A binder for this site on a DUF6265 domain-containing protein from a Flavobacteriales bacterium has to cover β-strands and loops where aromatic and aliphatic side chains lie among charged ones. The chemical problem is to bury the nonpolar surface without stranding those charges. All structures and binding outcomes here were computed, and none was measured in an experiment.

Target sequence: MSKRGFLILLPLSFWACGSPERPTATVTTDPLGKYRTLIGEWVDSTSSPHYTSYERWTAEGDTAMQGFGHVIANGDTVFIEDLRLSMVNDRVVYSARVGTQNNGNWVPFTAETTGADTLMFENSEHDFPQCITYIRDRTGTWNVRVTGTELGKDRSEEFTFRPR

Starting minibinder, the first baseline: MRELYRRMEEIMEELEDGDLTPEEREEKRRELEDAFREFLRAYRNGDDDDPSFSFFSLRFLLKWVMRYLFRD

Folding the sequences together gives this model.
């Protein structure tokens, strides 16, 4: 009768936890998520027989993406544009700047909540477009629709970007 | 460049919606070509500081201008 000797002050307690250097799950949340499906090189050669349009997206760290667009007509680059997706105040912002203007400013479009295959960006203060929507179809094509009101009239246009 | 952009859109509206004779339509196409040439010159020279332009504004413009300058 002597239940002695269970002095198991075991060092079980403290280090059974994970490392304190482990990042929290909230720190590693990917705010760009579905927007990373834009990464790649894209071409629109079907909107007109007279020009070809290109759009390229690459990662810029964990919280941004850099884009570039250009249009070629008759063998010459006609337009160029810098593009960016970034986090601003916990929202994804699509920003565009026309590349040859010396005083050109970024035009921001804020992402709206949409389904997984749809990326929608809005700026109600822009002349046209006020809304840019990228819809991914099952062939891997981006169907881009721009919409808005200009001079009191509803306007829309569509562009089709395929993998280059 | 903003004024030229709006002018081209107005011309294209007239070509689309207007009740134009063939002669009036050809004159409007010529006006569009002249405005577009001037727009490209201003764009190339960096003469416009209007922050309202975006990538899809220019793609929209180009798509419609080419449609009217090159008869289908």
């Amino acid at each position: 009768m002597s239940k002695r000797g269970f002095l198991i002050l075991l060092p079980l307690s403290f280090w059974a936890c994970g490392s304190p250097e482990r990042p929290t799950a909230t720190v590693t949340t990917d705010p760009l998520g579905k927007y990373r499906t834009l990464i790649g090189e894209w071409v629109d050669s079907t909107s007109s027989p007279h020009y070809t349009s290109y759009e390229r997206w690459t990662a810029e760290g964990d919280t941004a993406m850099q884009g570039f667009g250009h249009v070629i007509a008759n063998g010459d680059t006609v337009f160029i544009e810098d593009l960016r997706l970034s986090m601003v105040n916990d929202r994804v912002v699509y920003s565009a700047r026309v590349g040859t203007q010396n005083n050109g400013n970024w035009v921001p479009f804020t992402a709206e909540t949409t389904g997984a295959d749809t990326l929608m960006f809005e700026n109600s203060e822009h002349d046209f477009p006020q809304c840019i929507t990228y819809i991914r179809d099952r062939t891997g094509t981006w169907n881009v629709r721009v919409t808005g009101t200009e001079l009191g009239k509803d306007r829309s246009e569509e562009f089709t970007f395929r993998p280059r | 460049m903003r004024e030229l952009y709006r002018r081209m859109e107005e011309i294209m509206e007239e070509l689309e919606d207007g009740d134009l004779t063939p002669e009036e339509r050809e004159e409007k196409r010529r006006e569009l070509e002249d405005a577009f040439r001037e727009f490209l010159r201003a764009y190339r020279n960096g003469d416009d500081d209007d922050p309202s332009f975006s990538f899809f504004s220019l793609r929209f413009l180009l798509k419609w201008v080419m449609r009217y300058l090159f008869r289908d």

## Round 1: Y5W, F39I, S52N, L62K

Scoring these replacements suggested far poorer binding, and the variant had no reliable pose. In the baseline, binder Y5 grazed target E150, F39 lay on target F79, and the S52 backbone hydrogen-bonded to target H126. Binder L62 sat among target Y51, V71 and F79. Burying a lysine there was plausibly costly, but its effect was not isolated.

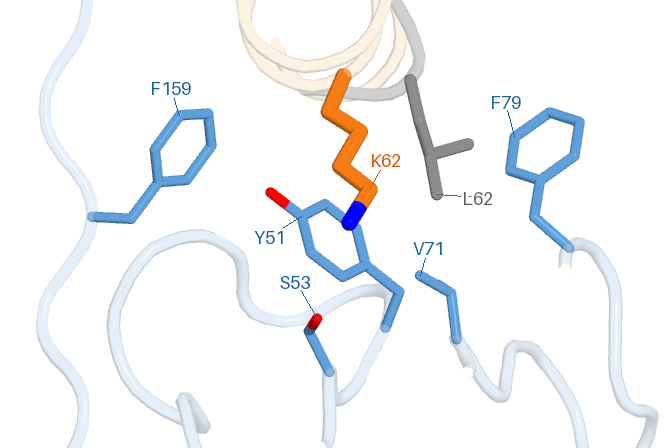
L62K near target Y51, V71 and F79, overlaid on the earlier pose, with the old side chain gray, the new one orange and target residues blue. Here and below, any dashes link polar atoms that lie close in one sampled model; only those that persist from model to model count as bonds in the text.

## Round 2: D50P

With D50P, predicted binding came out about equal to the baseline. The loop aspartate had no lasting target contact and proline only brushed target N105, so little seemed to depend on this side chain. The baseline was kept.

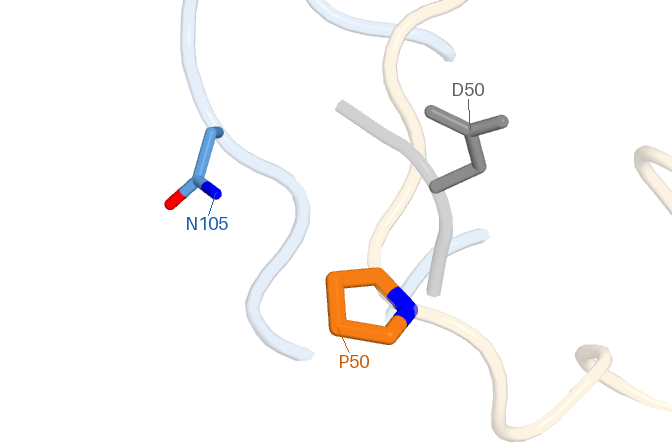
D50P beside target N105.

## Round 3: Y43Q, F70S

With these replacements, the complex was predicted to form less readily, and its pose was uncertain. Binder Y43, in helix 2, had rested on target F79, V98 and T100 and hydrogen-bonded to the I80 backbone, while binder F70 had covered target H50. Losing the rings probably cost packing, though the pair was not separated.

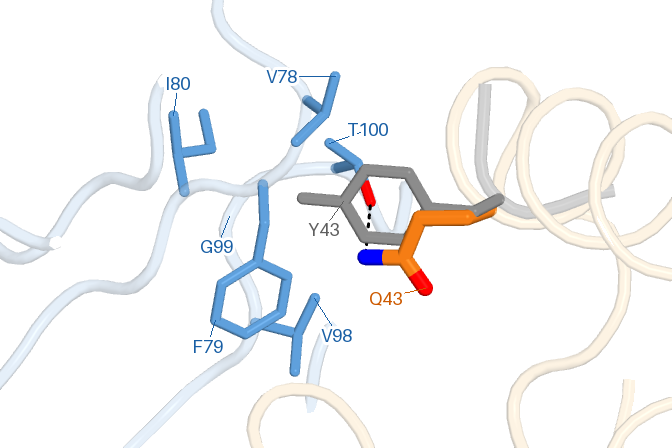
Y43Q near target F79, I80, V98 and T100.

## Round 4: R6Q, D49P, L62H, K63R

Scoring this set suggested much poorer binding, with no dependable pose. Binder R6 and D49 had been marginal contacts. In helix 3, however, L62H put a polar ring at a nonpolar patch, and K63R altered a residue that had formed a salt bridge with target E157 and a hydrogen bond to the E158 backbone. Either could have contributed.

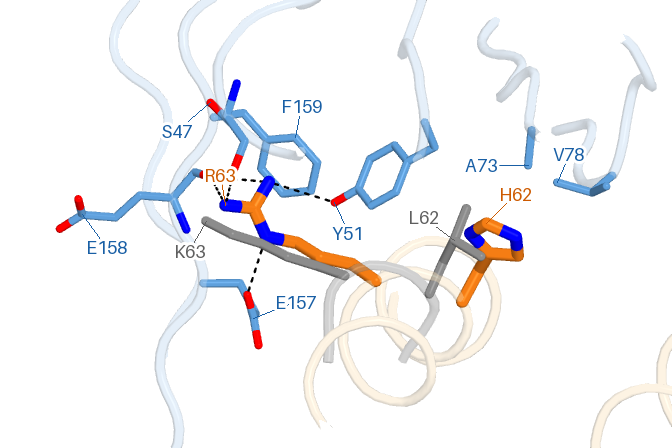
K63R and L62H near target S47, Y51, E157 and E158.

## Round 5: Y43N, D48K, F53T, F60Y

Predicted binding came out far weaker than the baseline, and the variant could not be placed reliably. Binder loop residues D48 and F53 had only skimmed the target. Y43N removed the ring lying on target F79, and F60Y added a hydroxyl where the binder met target F128 and E157. These were the likelier causes, though neither was tested alone.

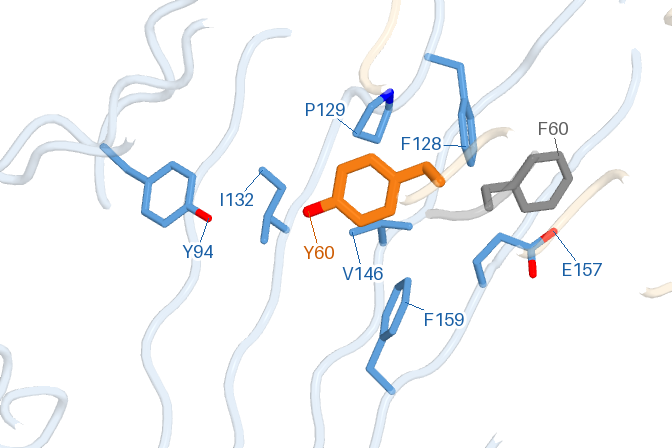
F60Y near target F128, P129 and E157.

## Round 6: L58F

After L58F, the complex was expected to form less readily, and no clear pose emerged. The leucine, in helix 3, had fitted against target F79 and V98. Phenylalanine is also hydrophobic, so its bulk or flat shape was the probable difficulty.

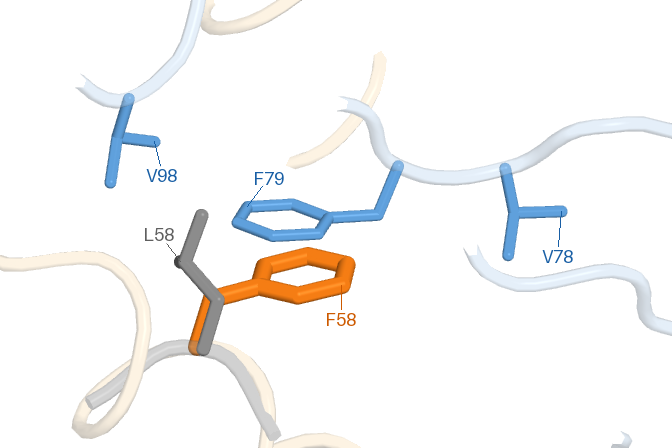
L58F beside target V78, F79 and V98.

## Round 7: S52E, F56L, R59H, F60R

Scoring these replacements suggested poorer binding. Binder L56 kept part of the phenylalanine's hydrophobic pocket but no longer reached target Y134 or V144. Binder H59 gave up the salt bridge to target E55 while gaining packing on Y51 and V71. Binder E52 landed near target D127 and binder R60 near target R155, each facing a like charge. Repulsion and a less well filled pocket may both have mattered.

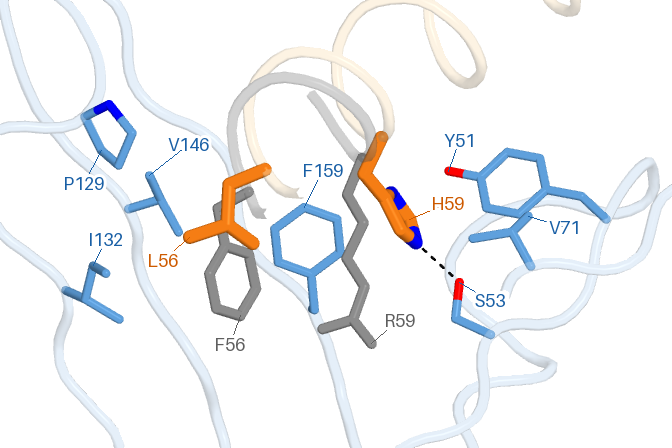
F56L and R59H near target Y51, S53, I132, V146 and F159.

## Round 8: F55Y

With F55Y, modelled binding came out weaker than the baseline. At the start of helix 3, phenylalanine had contacted target G69 and E81, with a backbone hydrogen bond to E81. Tyrosine shifted toward target A96 and lost that bond, suggesting there was little room for a longer, more polar side chain.

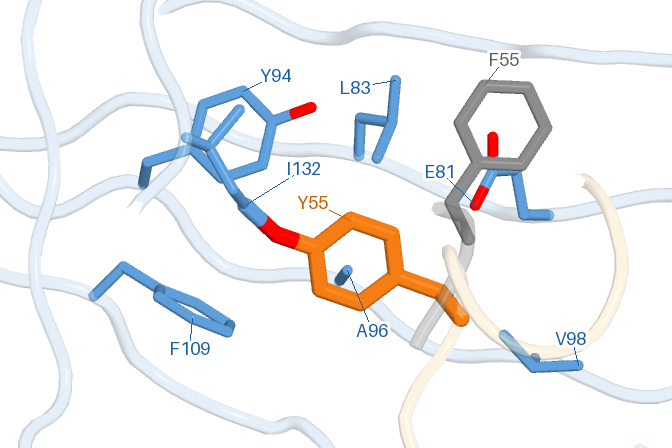
F55Y near target E81, L83 and A96.

## Round 9: S52Y

With S52Y, the complex was predicted to form about as readily as before. The loop kept its backbone hydrogen bond to target H126, a bond that needs no particular side chain. The new ring also leaned on H126, without apparent benefit, and the baseline stayed.

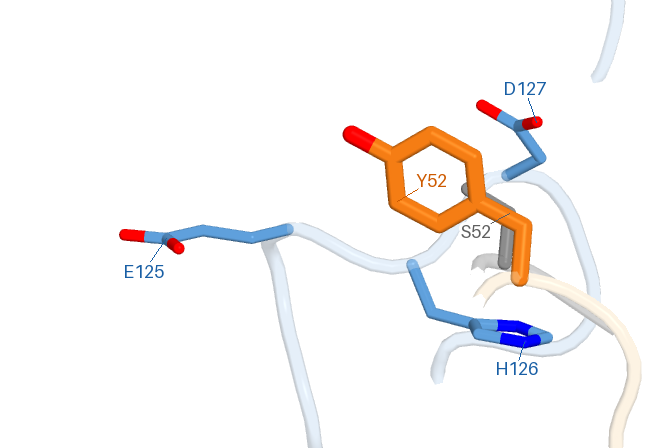
S52Y beside target E125, H126 and D127.

## Round 10: F70Q

Scoring F70Q suggested essentially unchanged binding. Near the binder's C-terminus, glutamine lay against target H50 as phenylalanine had, and added a hydrogen bond to it. A ring therefore seemed dispensable here, which pointed toward Y43Q in round 3, although serine was never tried alone. The replacement was not carried forward.

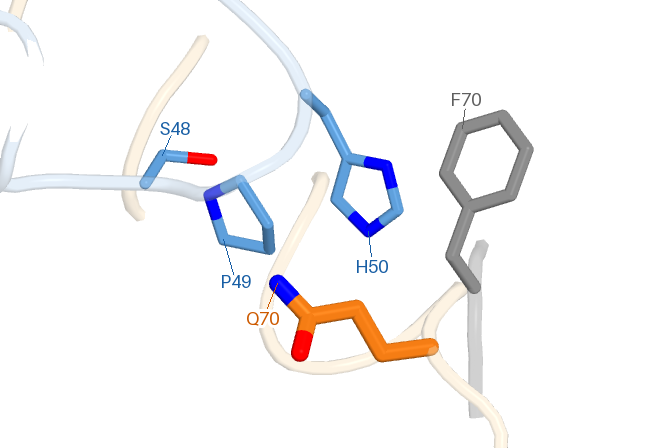
F70Q beside target S48, P49 and H50.

## Round 11: F39Y

With F39Y, predicted binding came out far weaker than the baseline, with no trustworthy pose. This helix 2 phenylalanine had lain on target F79. The added hydroxyl may have been buried without a partner or disturbed the binder's own packing, but the contacts did not explain so large a loss.

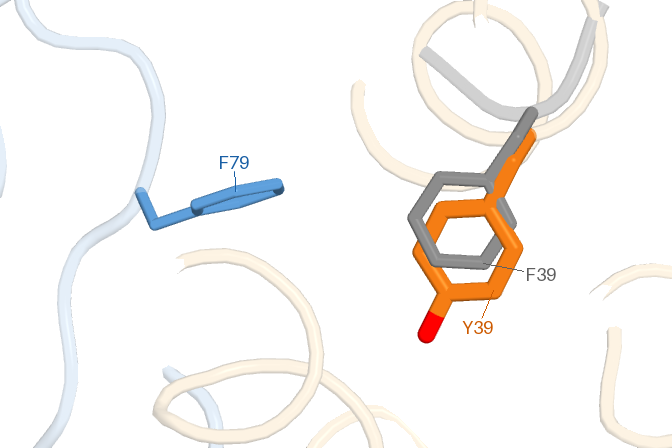
F39Y beside target F79, overlaid on the earlier pose.

## Round 12: E13D, W64K

With this pair, the complex was predicted to form more readily. Binder E13, in helix 1, had made salt bridges with target K153 and R155, whereas the shorter aspartate only grazed K153. Binder K64 lost the tryptophan's hydrogen bond to target E157 and sat near the like-charged R155. These contacts did not account for the gain. Both replacements entered the baseline.

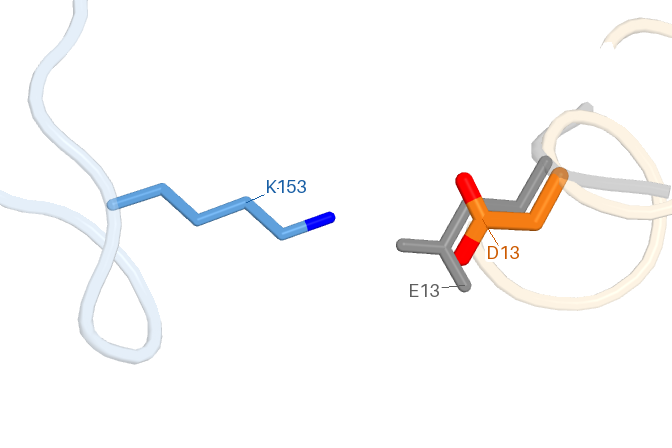
E13D beside target K153, with the old binder overlaid on the new pose.

## Round 13: Y43F, F70T

Scoring this pair suggested far poorer binding. Binder F43 still lay on target F79 and V98 but lost the G99 contact and, lacking a hydroxyl, the hydrogen bond to the I80 backbone. Binder T70 still met target H50. Since position 70 had tolerated glutamine, the missing hydroxyl was the likelier cause, consistent with the other losses of Y43. The baseline stayed.

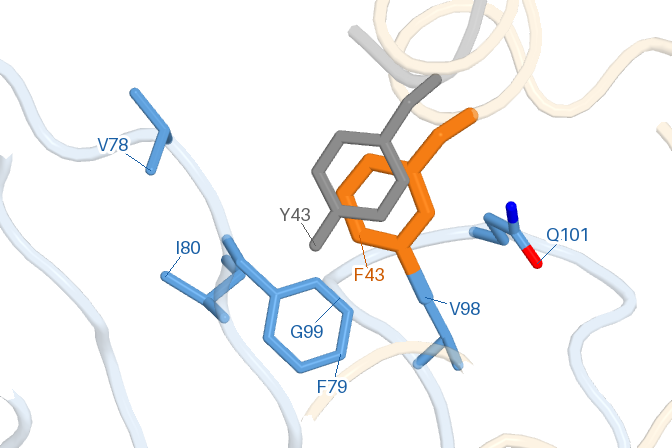
Y43F near target F79, I80, V98 and G99.

## Round 14: E9I

With E9I, computed binding came out stronger than the baseline. The helix 1 glutamate had paired with target R155 but also sat close to the negative E150. Isoleucine rested on target L151 instead. Relief of repulsion and new nonpolar contact apparently outweighed the lost salt bridge, and E9I joined the baseline.

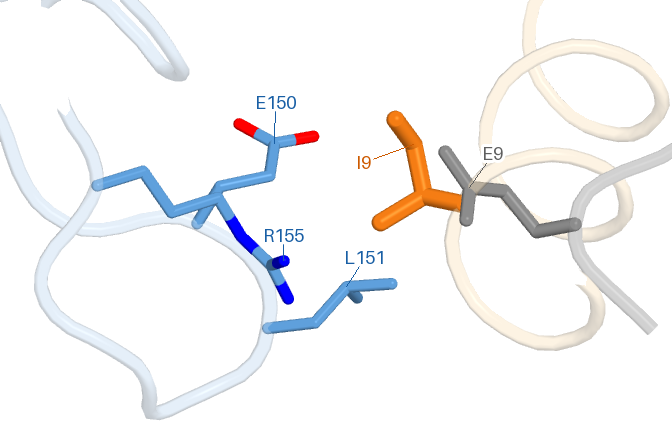
E9I near target E150, L151 and R155.

## Round 15: F55L

After F55L, the complex was expected to form more readily. In the baseline, the ring now lay toward target E81, L83 and A96. Leucine settled against target G69, F79 and E81 and restored the backbone hydrogen bond to E81. Together with round 8, this suggested that a smaller nonpolar side chain fitted better. F55L was kept.

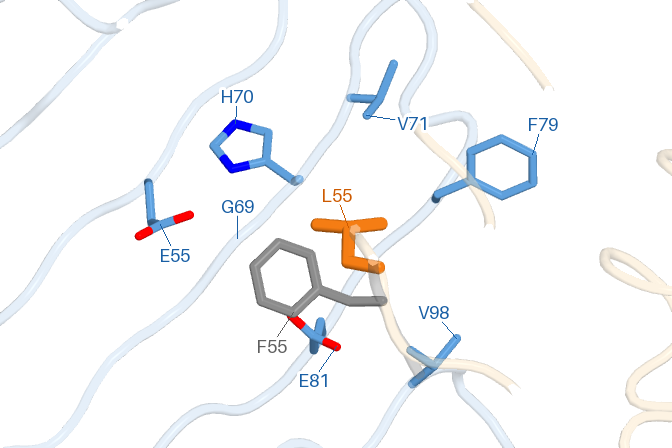
F55L near target G69, F79 and E81.

## Round 16: D48F, F53P, S54T, R59T

Scoring these replacements suggested better binding, and all were kept. In the binder's loop, F48 spread over target V98, G99, N103 and G104, where aspartate had made only glancing contact. Binder P53 rested on target V98, and T54 added target V107 to the serine's F109 contact. In helix 3, T59 kept target F159 but lost the arginine's hydrogen bonds and its salt bridge to target E55. Broader loop packing may have compensated, though no replacement could be credited alone.

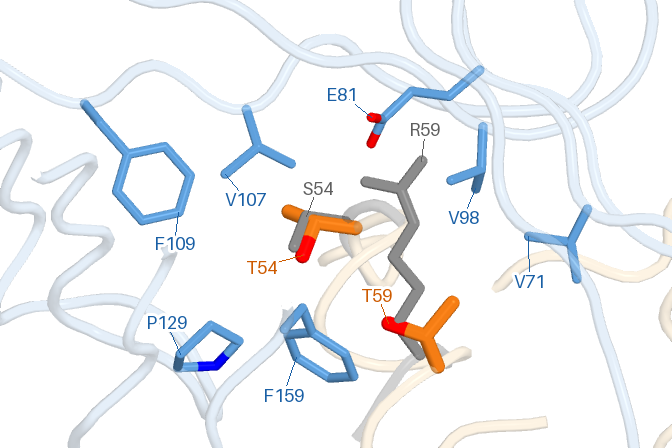
R59T and S54T near target V107, F109 and F159.

## The resulting design

The round 16 design was the best overall, with a confidently modelled interface and far better predicted binding than the start. It carried E9I, E13D, D48F, F53P, S54T, F55L, R59T and W64K. In this model, binder D13 formed salt bridges with target K153 and R155.

Final sequence: MRELYRRMIEIMDELEDGDLTPEEREEKRRELEDAFREFLRAYRNGDFDDPSPTLFSLTFLLKKVMRYLFRD

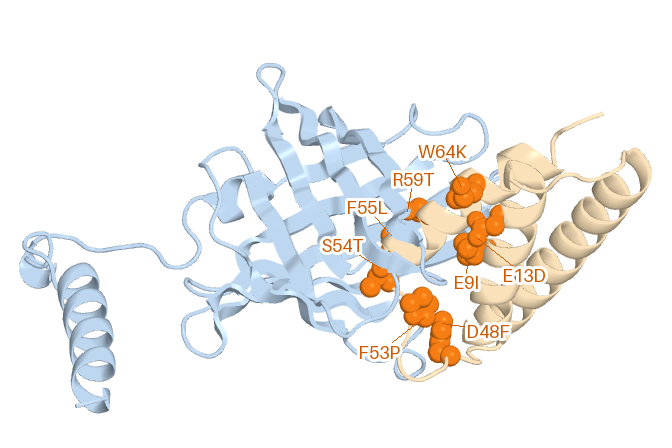
The final complex, with the target pale blue, the binder pale orange and the side chains that differ from the start as orange spheres.

## What the target wants

The predictions favored a hydrophobic face on binder helix 3: leucines at 55, 58 and 62 around target F79, F56 in the pocket lined by target I132, Y134, V144 and V146, and F60 on target F128. Binder Y43 supplied both a ring and a hydrogen bond to the target I80 backbone, and binder K63 paired with target E157. The support for Y43, F56, F60, L62 and K63 came from contacts and combined replacements only.

At the edges, the predictions favored a nonpolar binder residue 9 beside target L151 and, as a group, loop residues that covered target V98 and V107. Binder positions 50, 52 and 70 tolerated the single replacements tried. The predictions disfavored tyrosine at binder 39 or 55, phenylalanine at 58 and an acid at 9 beside target E150, and less certainly a polar residue at 62 or the loss of the Y43 hydroxyl.